# Design review: a minibinder against the Rubisco small subunit

The binder covered a patch of strands and adjoining loops on ribulose bisphosphate carboxylase small subunit 1 from Hydrogenovibrio marinus. This surface mixed aromatic and aliphatic side chains with charged groups and exposed loop backbone. The helical, 88-residue minibinder met it mainly through helix 2, supported by helices 3 and 4.

Target sequence: MSQELDYPSSLSAPTSRKAETFSYLPKMTTDQIKAQVEYIISKGWNPAIEHSEPENAFSYYWYMWKLPMFGDTDANVVLAEVDACIKANPNNHVRLIGYDNYAQSQGANMLVKRGDM

Starting binder sequence: SEEEELLKALEERKEELKEYVKKQLKKVGVKSYKEASNRQKMKIEYGAYFLLYQKHPKLFKRMRKKSMKNEEFAEKLEKFFDKVFNEV

Backbone model:
């Protein structure tokens, strides 16, 4: 399966390898995750949550956690769903997506929980 | 039950969703969803969810809220969309 780097660390790591890239990312606190959710909402984007096994980490295609939160921009609701996804998938990576419905693209894509590598 | 009502309402919109997926595949010259690249699949998936939200906002919001509270319903919902995409 071909893989494509599509998470934030690609901006800072010109020769990153999949496992090494994730091992260098700092652990996000709840406050940091909330700040990212608020950033997404401030851009007019729609939060969505995705997760994947660590061995699939560099695939563009991750599993969707339920449905995107179109039109529901309460940051606390989004944080609760991030936590629910982490608890349901404790070994997986979890990422926060800001979907730009106008451009039909991911305006934001950031890892919020590193899975077991 | 509300779950059965929501799934029935969603089933009634299955062909609308399939038609959207067919149009997106045609735009990129791909014959079936299975043959699409991972990037194309993800873009189509988000677009299909957004179409459903745009056309049927009450249905979408009710399904999302129910899926947050009921894991069995969330699983049925996932299976429905998997079937929609894989049938195209």
């Amino acid at each position: 399966m071909s893989q494509e780097l599509d998470y934030p660390s690609s901006l800072s790591a010109p020769t990153s390898r999949k496992a090494e890239t994730f091992s260098y990312l700092p652990k996000m606190t709840t406050d940091q995750i909330k700040a990212q959710v608020e950033y997404i909402i401030s851009k007019g984007w729609n939060p969505a949550i995705e997760h994947s096994e660590p061995e699939n980490a560099f695939s563009y295609y991750w599993y969707m956690w339920k449905l995107p939160m179109f039109g529901d921009t309460d940051a606390n609701v989004v944080l609760a769903e991030v936590d629910a996804c982490i608890k349901a998938n404790p070994n997986n990576h979890v990422r926060l997506i800001g979907y730009d419905n106008y451009a039909q693209s991911q305006g934001a894509n950031m890892l919020v929980k590193r899975g077991d590598m | 039950s509300e779950e059965e009502e929501l799934l029935k309402a969603l089933e009634e919109r299955k062909e609308e969703l399939k038609e959207y997926v067919k149009k997106q595949l045609k735009k990129v010259g791909v014959k079936s969803y299975k043959e699409a690249s991972n990037r194309q699949k993800m873009k189509i998936e988000y677009g299909a969810y957004f179409l459903l939200y745009q056309k049927h906002p009450k249905l979408f919001k009710r399904m999302r809220k129910k899926s947050m509270k009921n894991e069995e319903f969330a699983e049925k919902l996932e299976k429905f969309f998997d079937k929609v995409f894989n049938e195209v």

All structures and binding effects described here were predicted by computation, and none was measured. Each mutant carried replacements in the binder and was compared with the baseline, the best design up to that point.

## 1. Phe60→Trp

What Phe60→Trp did, basically, was leave predicted binding as it was. On helix 3, the phenylalanine lay against target Leu67 and Phe70. The larger indole kept those partners and reached target Pro68 for no net benefit, so the starting design remained the baseline.

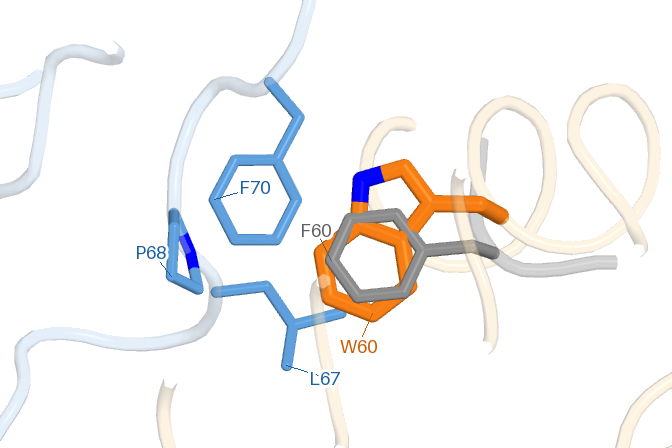
Phe60→Trp is shown with the old side chain in gray, the new one in orange, and target Leu67, Pro68 and Phe70 in blue. Only one of the repeated predictions is pictured each time, with dashes for its possible hydrogen bonds; only those that persist from model to model count as bonds in the text.

## 2. Asn38→Tyr/Tyr46→Val

Computed against the baseline, Asn38→Tyr/Tyr46→Val came out negative for binding. Binder Tyr46, on helix 2, had nestled among target Ala48, Met64, Pro68 and Tyr99 while hydrogen-bonding to Glu50; valine reached only Tyr99. Binder Tyr38 traded a hydrogen bond with target Ser59 for one with the Trp62 backbone. The emptied site was a plausible cause, though neither replacement was isolated.

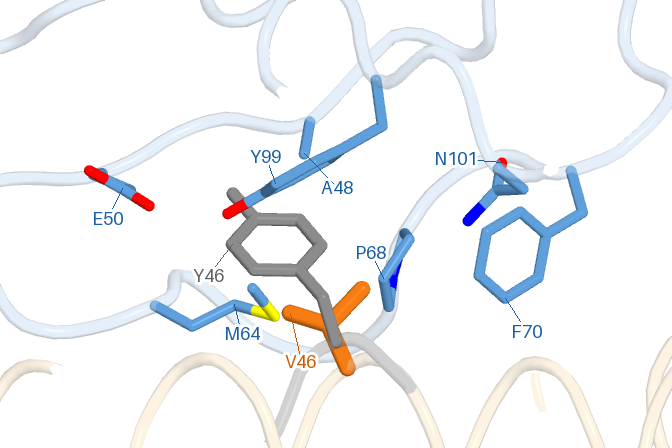
Tyr46→Val is shown with target residues including Glu50, Met64, Pro68 and Tyr99.

## 3. Arg39→Asn/Leu77→Val

Predicted binding after Arg39→Asn/Leu77→Val was on par with that of the baseline. Asparagine preserved the helix 2 contact with target Tyr60 and added Glu4, while valine on helix 4 still met target Leu67. The shorter side chains apparently sufficed, but neither was kept.

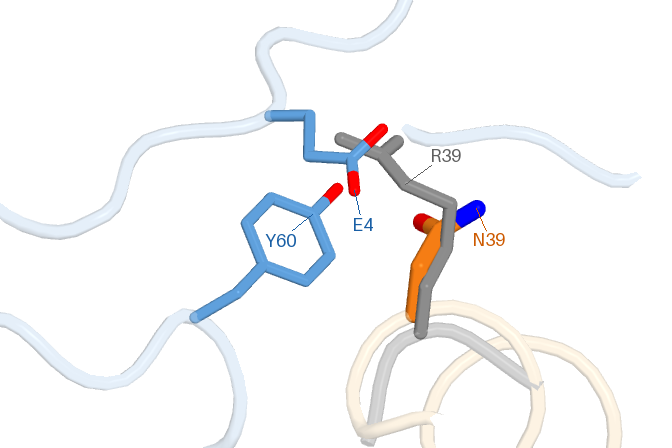
Arg39→Asn appears beside target Glu4 and Tyr60.

## 4. Tyr46→Trp

Applied to the baseline, Tyr46→Trp strongly disfavored modelled binding. The indole retained most of the tyrosine's neighbors and added target Phe70 and Ile97, but lost the hydrogen bond to Glu50. Binder Met42 also parted from target Glu50 and Tyr61, suggesting that the extra bulk disturbed the fit of helix 2.

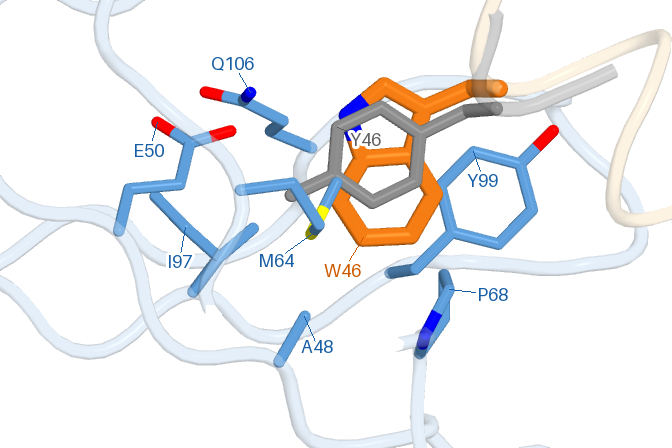
Tyr46→Trp is drawn among target residues including Glu50, Met64, Ile97 and Tyr99.

## 5. Arg39→Glu/Glu45→Leu/Met68→Pro

What Arg39→Glu/Glu45→Leu/Met68→Pro did was reduce predicted binding. Binder Glu39 only grazed target Tyr60, and binder Leu45 exchanged a hydrogen bond to target Tyr61 for nonpolar contact with Met1 and Met64. Binder position 68 switched from target Glu81 to Lys66. Proline may also have strained helix 3, but the effects could not be separated.

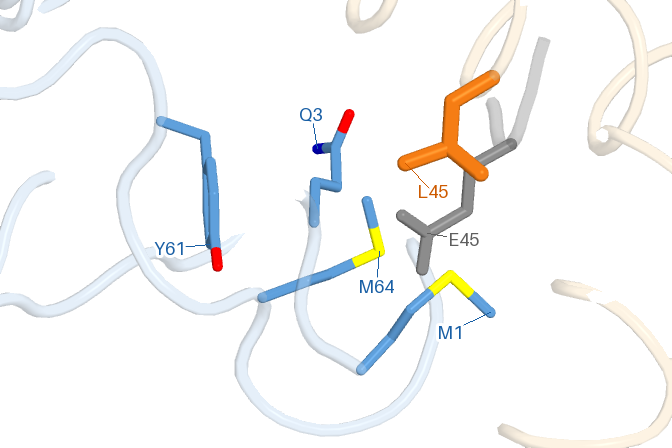
Glu45→Leu is shown with target Met1, Gln3, Tyr61 and Met64.

## 6. Lys43→Ser/Phe81→Trp

For Lys43→Ser/Phe81→Trp, the computed outcome against the baseline was strongly negative. Binder Lys43 on helix 2 had only brushed target Gln104, as binder Phe81 on helix 4 had brushed target Leu67. The mutant could not be placed reliably on the target, and those marginal contacts did not explain the loss.

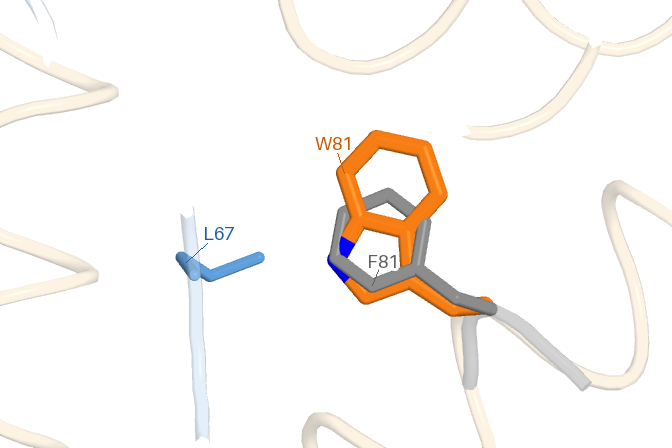
Phe81→Trp appears with target Leu67.

## 7. Tyr46→Leu

Modelled binding after Tyr46→Leu was worse than that of the baseline. Leucine touched target Pro68, Phe70 and Tyr99 but gave up Ala48, Met64 and the Glu50 hydrogen bond. Hydrophobic character alone apparently did not guarantee a fit in this partly polar site.

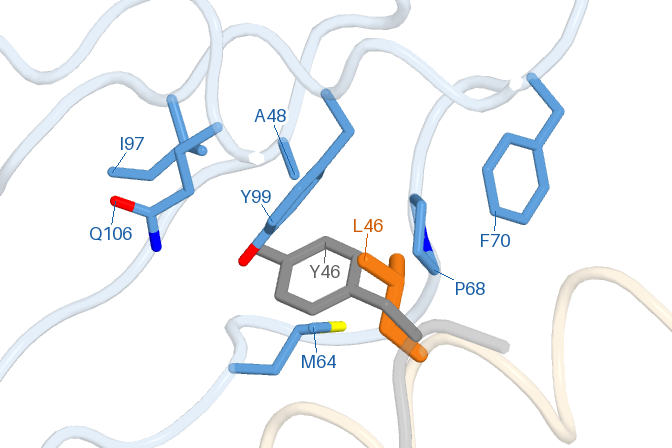
Tyr46→Leu is drawn with target residues including Ala48, Pro68, Phe70 and Tyr99.

## 8. Tyr33→Leu/Tyr46→Ile

Applied to the baseline, Tyr33→Leu/Tyr46→Ile was predicted to be binding-neutral and was not kept. Binder loop position 33 lost a faint contact with target Tyr61. Isoleucine rested against target Ile97 and Tyr99 without bonding to Glu50, while binder Lys41 gained a hydrogen bond to the target Ser59 backbone. That may have compensated, but the contacts did not clearly explain why this mutant fared better than Tyr46→Leu.

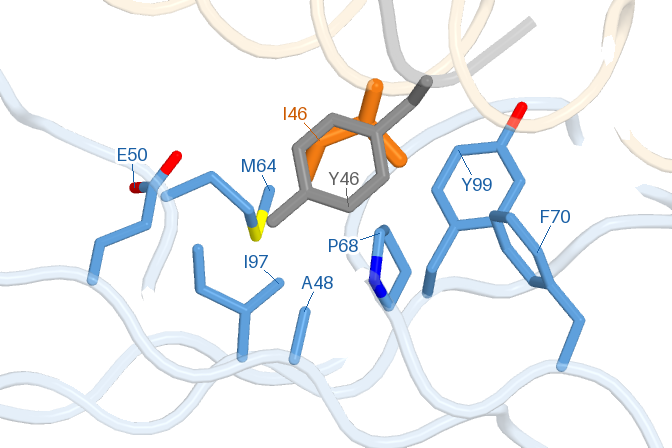
Tyr46→Ile is shown among target residues including Glu50, Ile97 and Tyr99.

## 9. Tyr53→Leu

Tyr53→Leu basically left expected binding where it was. Either side chain on helix 2 leaned against target Phe70, suggesting that this contact did not require an aromatic ring. The baseline kept its tyrosine.

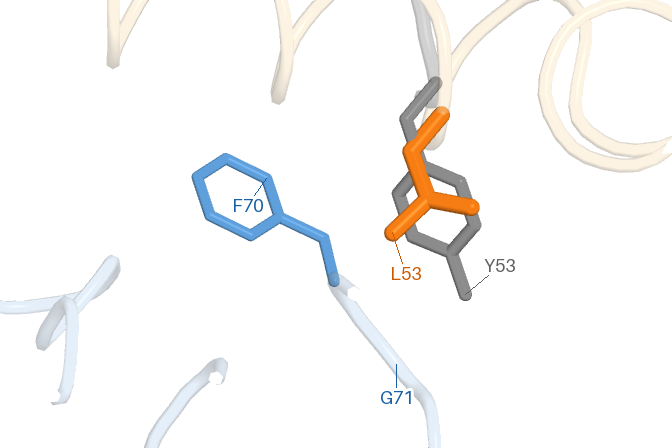
Tyr53→Leu appears beside target Phe70 and Gly71.

## 10. Phe50→Tyr/Phe60→Tyr

Computed against the baseline, Phe50→Tyr/Phe60→Tyr was positive for binding and became the new baseline. Binder Tyr50, on helix 2, stayed against target Phe70 and Asn101, lost touch with Tyr99, and gained a hydrogen bond to Asn101. Binder Tyr60 kept target Leu67 and Phe70 and hydrogen-bonded to the Pro68 backbone.

Each hydroxyl thus found a polar partner while its ring went on covering nonpolar surface. This probably accounted for the gain, although the share of each replacement was unknown.

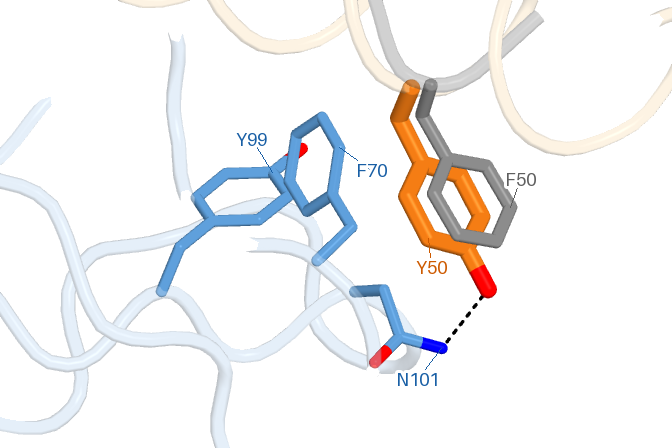
Phe50→Tyr is shown with target Phe70, Tyr99 and Asn101.

## 11. Tyr20→Lys/Tyr46→Met/Arg64→Ser

Predicted binding after Tyr20→Lys/Tyr46→Met/Arg64→Ser was far worse than that of the baseline. Methionine lost target Ala48, Glu50 and Met64. On helix 3, serine gave up the arginine's salt bridge to target Asp72 and its hydrogen bond to the Phe70 backbone, while lysine on helix 1 lost a glancing contact with target Gln104. The whole binder also shifted, and no single replacement could be blamed.

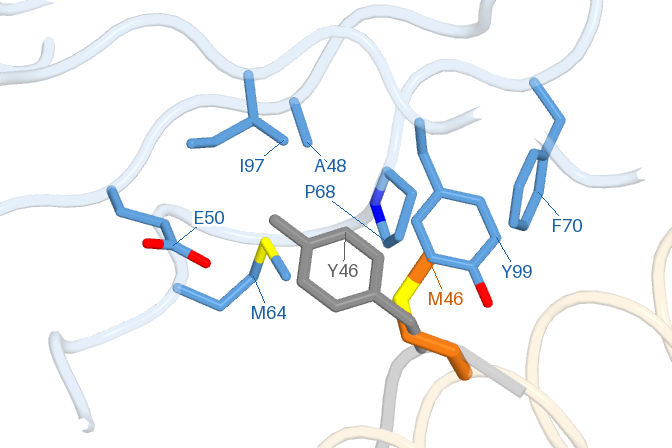
Tyr46→Met is drawn with target residues including Glu50, Pro68, Phe70 and Tyr99.

## 12. Asn38→Tyr/Tyr46→Phe/Tyr50→Phe

Applied to the baseline, Asn38→Tyr/Tyr46→Phe/Tyr50→Phe sharply disfavored computed binding. The phenylalanines kept most ring contacts but could not hydrogen-bond to target Glu50 and Asn101. New bonds from binder Tyr38 to the backbone of target Tyr60 and Trp62 did not rescue the mutant. The missing hydroxyls plausibly mattered, though a cost from binder Tyr38 itself remained possible.

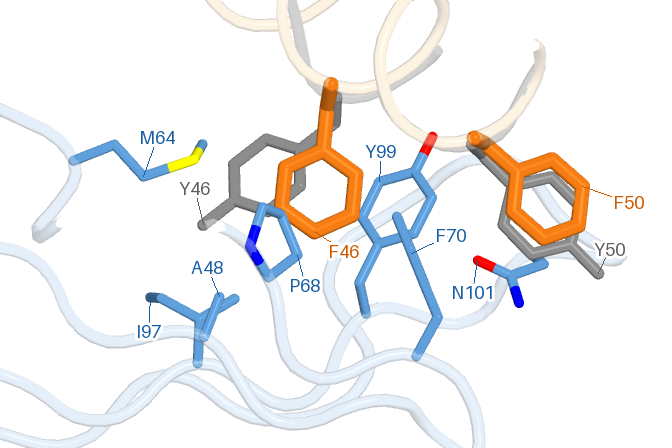
Tyr46→Phe/Tyr50→Phe is shown with target residues including Met64, Phe70, Tyr99 and Asn101.

## 13. Met42→Lys

What Met42→Lys did was boost predicted binding, and it was carried forward. In the baseline, this helix 2 methionine had contacted only target Tyr61. Lysine lay along target Tyr60 and Tyr61, formed a salt bridge with Glu50, and hydrogen-bonded to the Trp62 backbone. Its long aliphatic stem and charged tip appeared well matched to a site where aromatic rings bordered a carboxylate. As the only replacement, it could be credited with the gain.

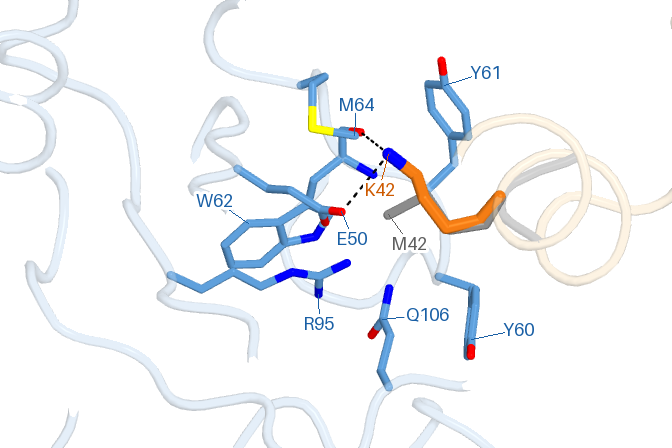
Met42→Lys appears among target residues including Glu50, Tyr60, Tyr61 and Trp62.

## 14. Glu71→Asp

The computed outcome for Glu71→Asp against the baseline was flat. Both acids formed a salt bridge from helix 4 to target Lys66, whose flexible side chain probably absorbed the difference in length. Glutamate stayed.

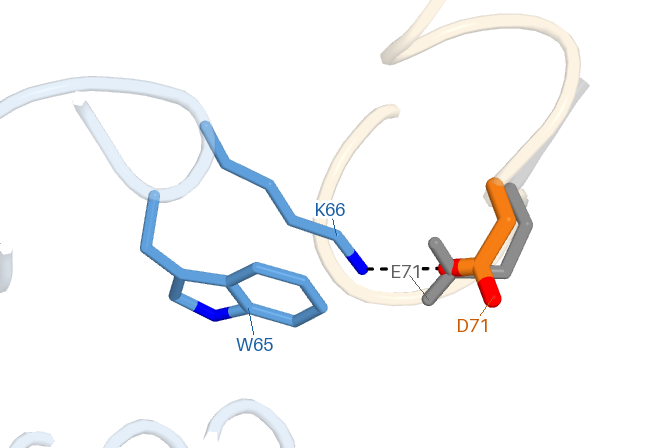
Glu71→Asp is drawn beside target Trp65 and Lys66.

## 15. Arg39→Met/Tyr46→Asn

Expected binding after Arg39→Met/Tyr46→Asn fell far below that of the baseline. Methionine maintained the contact with target Tyr60. Asparagine hydrogen-bonded to target Tyr99 but abandoned the tyrosine's other partners, and binder Tyr50 lost its bond to target Asn101. A small polar residue underfilling the site seemed the likelier cause, though it was not tried alone.

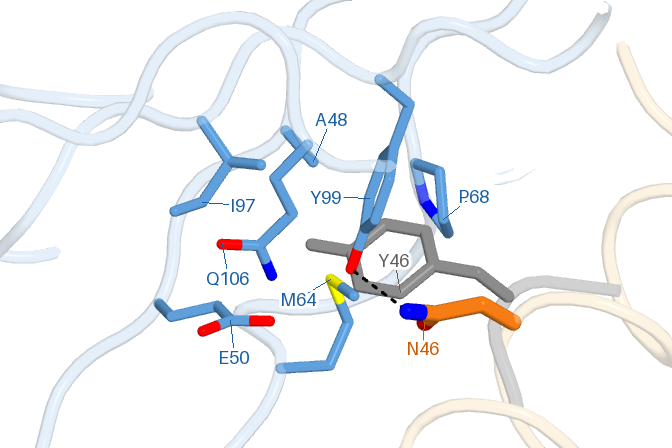
Tyr46→Asn is shown with target residues including Ala48, Glu50, Met64 and Tyr99.

## 16. Lys55→Asn

Applied to the baseline, Lys55→Asn was neutral for modelled binding. Neither residue at this helix 2 position engaged the target consistently, which fitted the lack of effect. The baseline was unchanged.

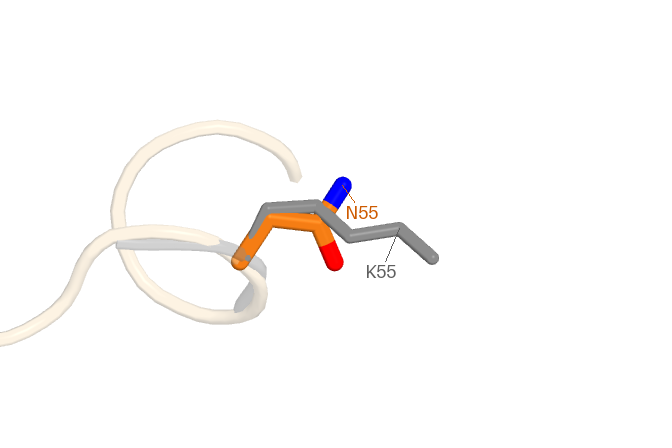
Lys55→Asn is shown with no target residue near enough to draw.

## 17. Asn38→Asp/Glu45→Lys/Tyr50→Phe

Asn38→Asp/Glu45→Lys/Tyr50→Phe reduced predicted binding by a wide margin. Binder Asp38 and Lys45 preserved the hydrogen bonds to target Ser59 and Tyr61, respectively, but phenylalanine lost the one to target Asn101. Binder Lys42 also let go of target Tyr60, Tyr61 and the Trp62 backbone. The altered charges nearby may have displaced that lysine, compounding the loss of the hydroxyl.

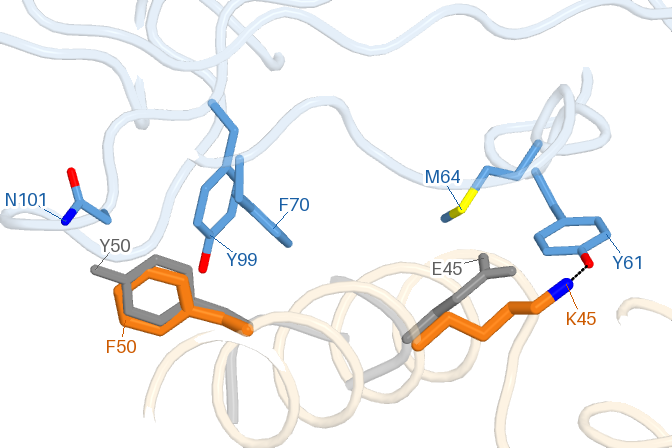
Glu45→Lys/Tyr50→Phe appears with target Tyr61, Met64, Phe70, Tyr99 and Asn101.

## 18. Tyr49→Leu/Lys55→Asn/Arg64→Val

Computed against the baseline, Tyr49→Leu/Lys55→Asn/Arg64→Val was slightly positive for binding, and all three replacements were kept. Leucine on helix 2 retained target Met64, Pro68 and Phe70 but released Leu67. Valine stayed against target Leu67, now joined by binder Met63, while losing target Met69 and the hydrogen bond to the Phe70 backbone. Binder Asn55, neutral alone, still had no lasting partner. Compact aliphatic residues may have fitted this loop more easily, but the contacts offered no clear explanation.

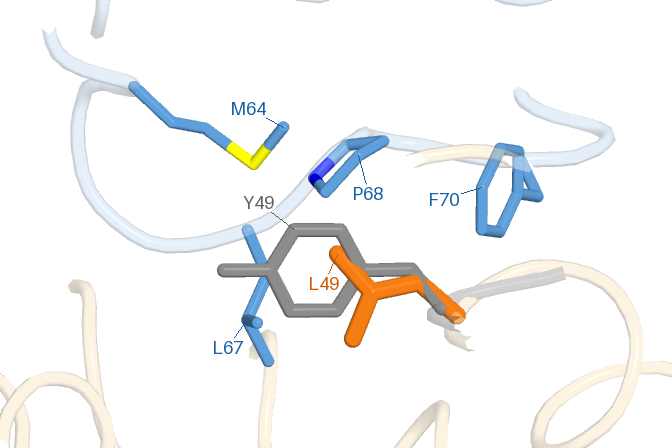
Tyr49→Leu is drawn with target Met64, Leu67, Pro68 and Phe70.

## 19. Arg39→Glu

Predicted binding after Arg39→Glu was level with that of the baseline, so arginine stayed. Glutamate lost the contact with target Tyr60, while binder Lys27 gained a hydrogen bond to target Gln104. Binder position 39 appeared peripheral, since it tolerated even a reversal of charge.

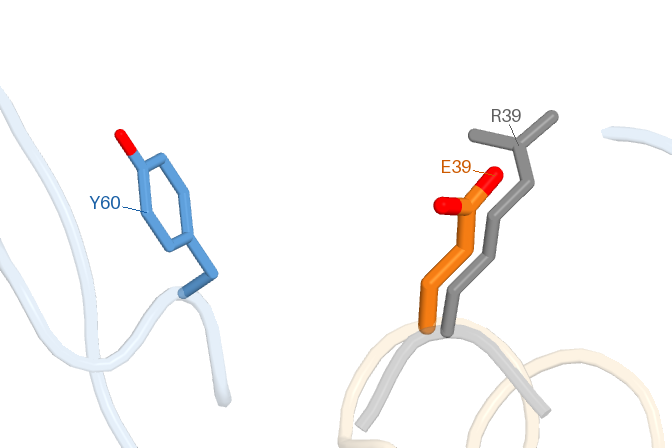
Arg39→Glu is shown with target Tyr60.

## The resulting design

The best design was mutant 18, which differed from the start by Met42→Lys/Tyr49→Leu/Phe50→Tyr/Lys55→Asn/Phe60→Tyr/Arg64→Val. It was predicted to bind far better than the starting binder, and its interface was modelled with confidence.

Final binder sequence: SEEEELLKALEERKEELKEYVKKQLKKVGVKSYKEASNRQKKKIEYGALYLLYQNHPKLYKRMVKKSMKNEEFAEKLEKFFDKVFNEV

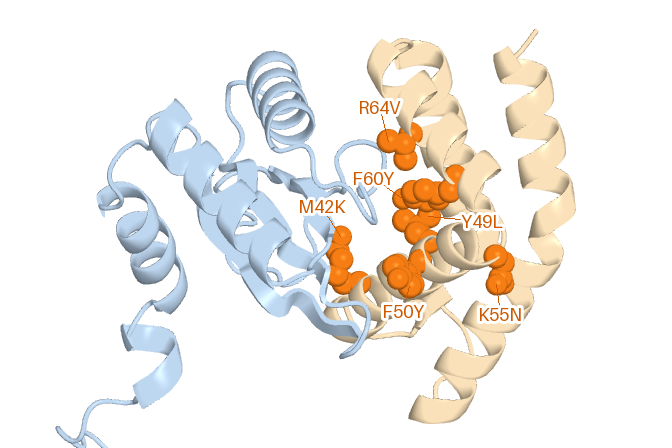
The final complex is shown with the target in pale blue, the binder in pale orange, and side chains that differ from the start as orange spheres.

## What this target wanted from a binder

The predictions favored side chains that covered nonpolar surface and ended in a polar group with a partner. On helix 2, binder Lys42 and Tyr46 converged on target Glu50. Binder Tyr50 and Tyr60, beneficial as a pair, both met target Phe70 while hydrogen-bonding to Asn101 and the Pro68 backbone, respectively.

Around that core, the favored model covered the target loop from Met64 to Phe70 with hydrophobic side chains at binder positions 49, 53, 63, 64 and 77. It also retained hydrogen bonds from binder Asn38 and Glu45 to target Ser59 and Tyr61, and an acid at binder position 71 facing target Lys66. Binder positions 39 and 55 were permissive.

The predictions argued most consistently against replacing binder Tyr46. Tryptophan and leucine were harmful alone, and among combined replacements only the mutant with isoleucine held level. With less certainty, because these changes came in groups, they also discouraged removing the hydroxyl of binder Tyr50, altering the charges flanking binder Lys42, placing proline in helix 3, and introducing Lys43→Ser/Phe81→Trp.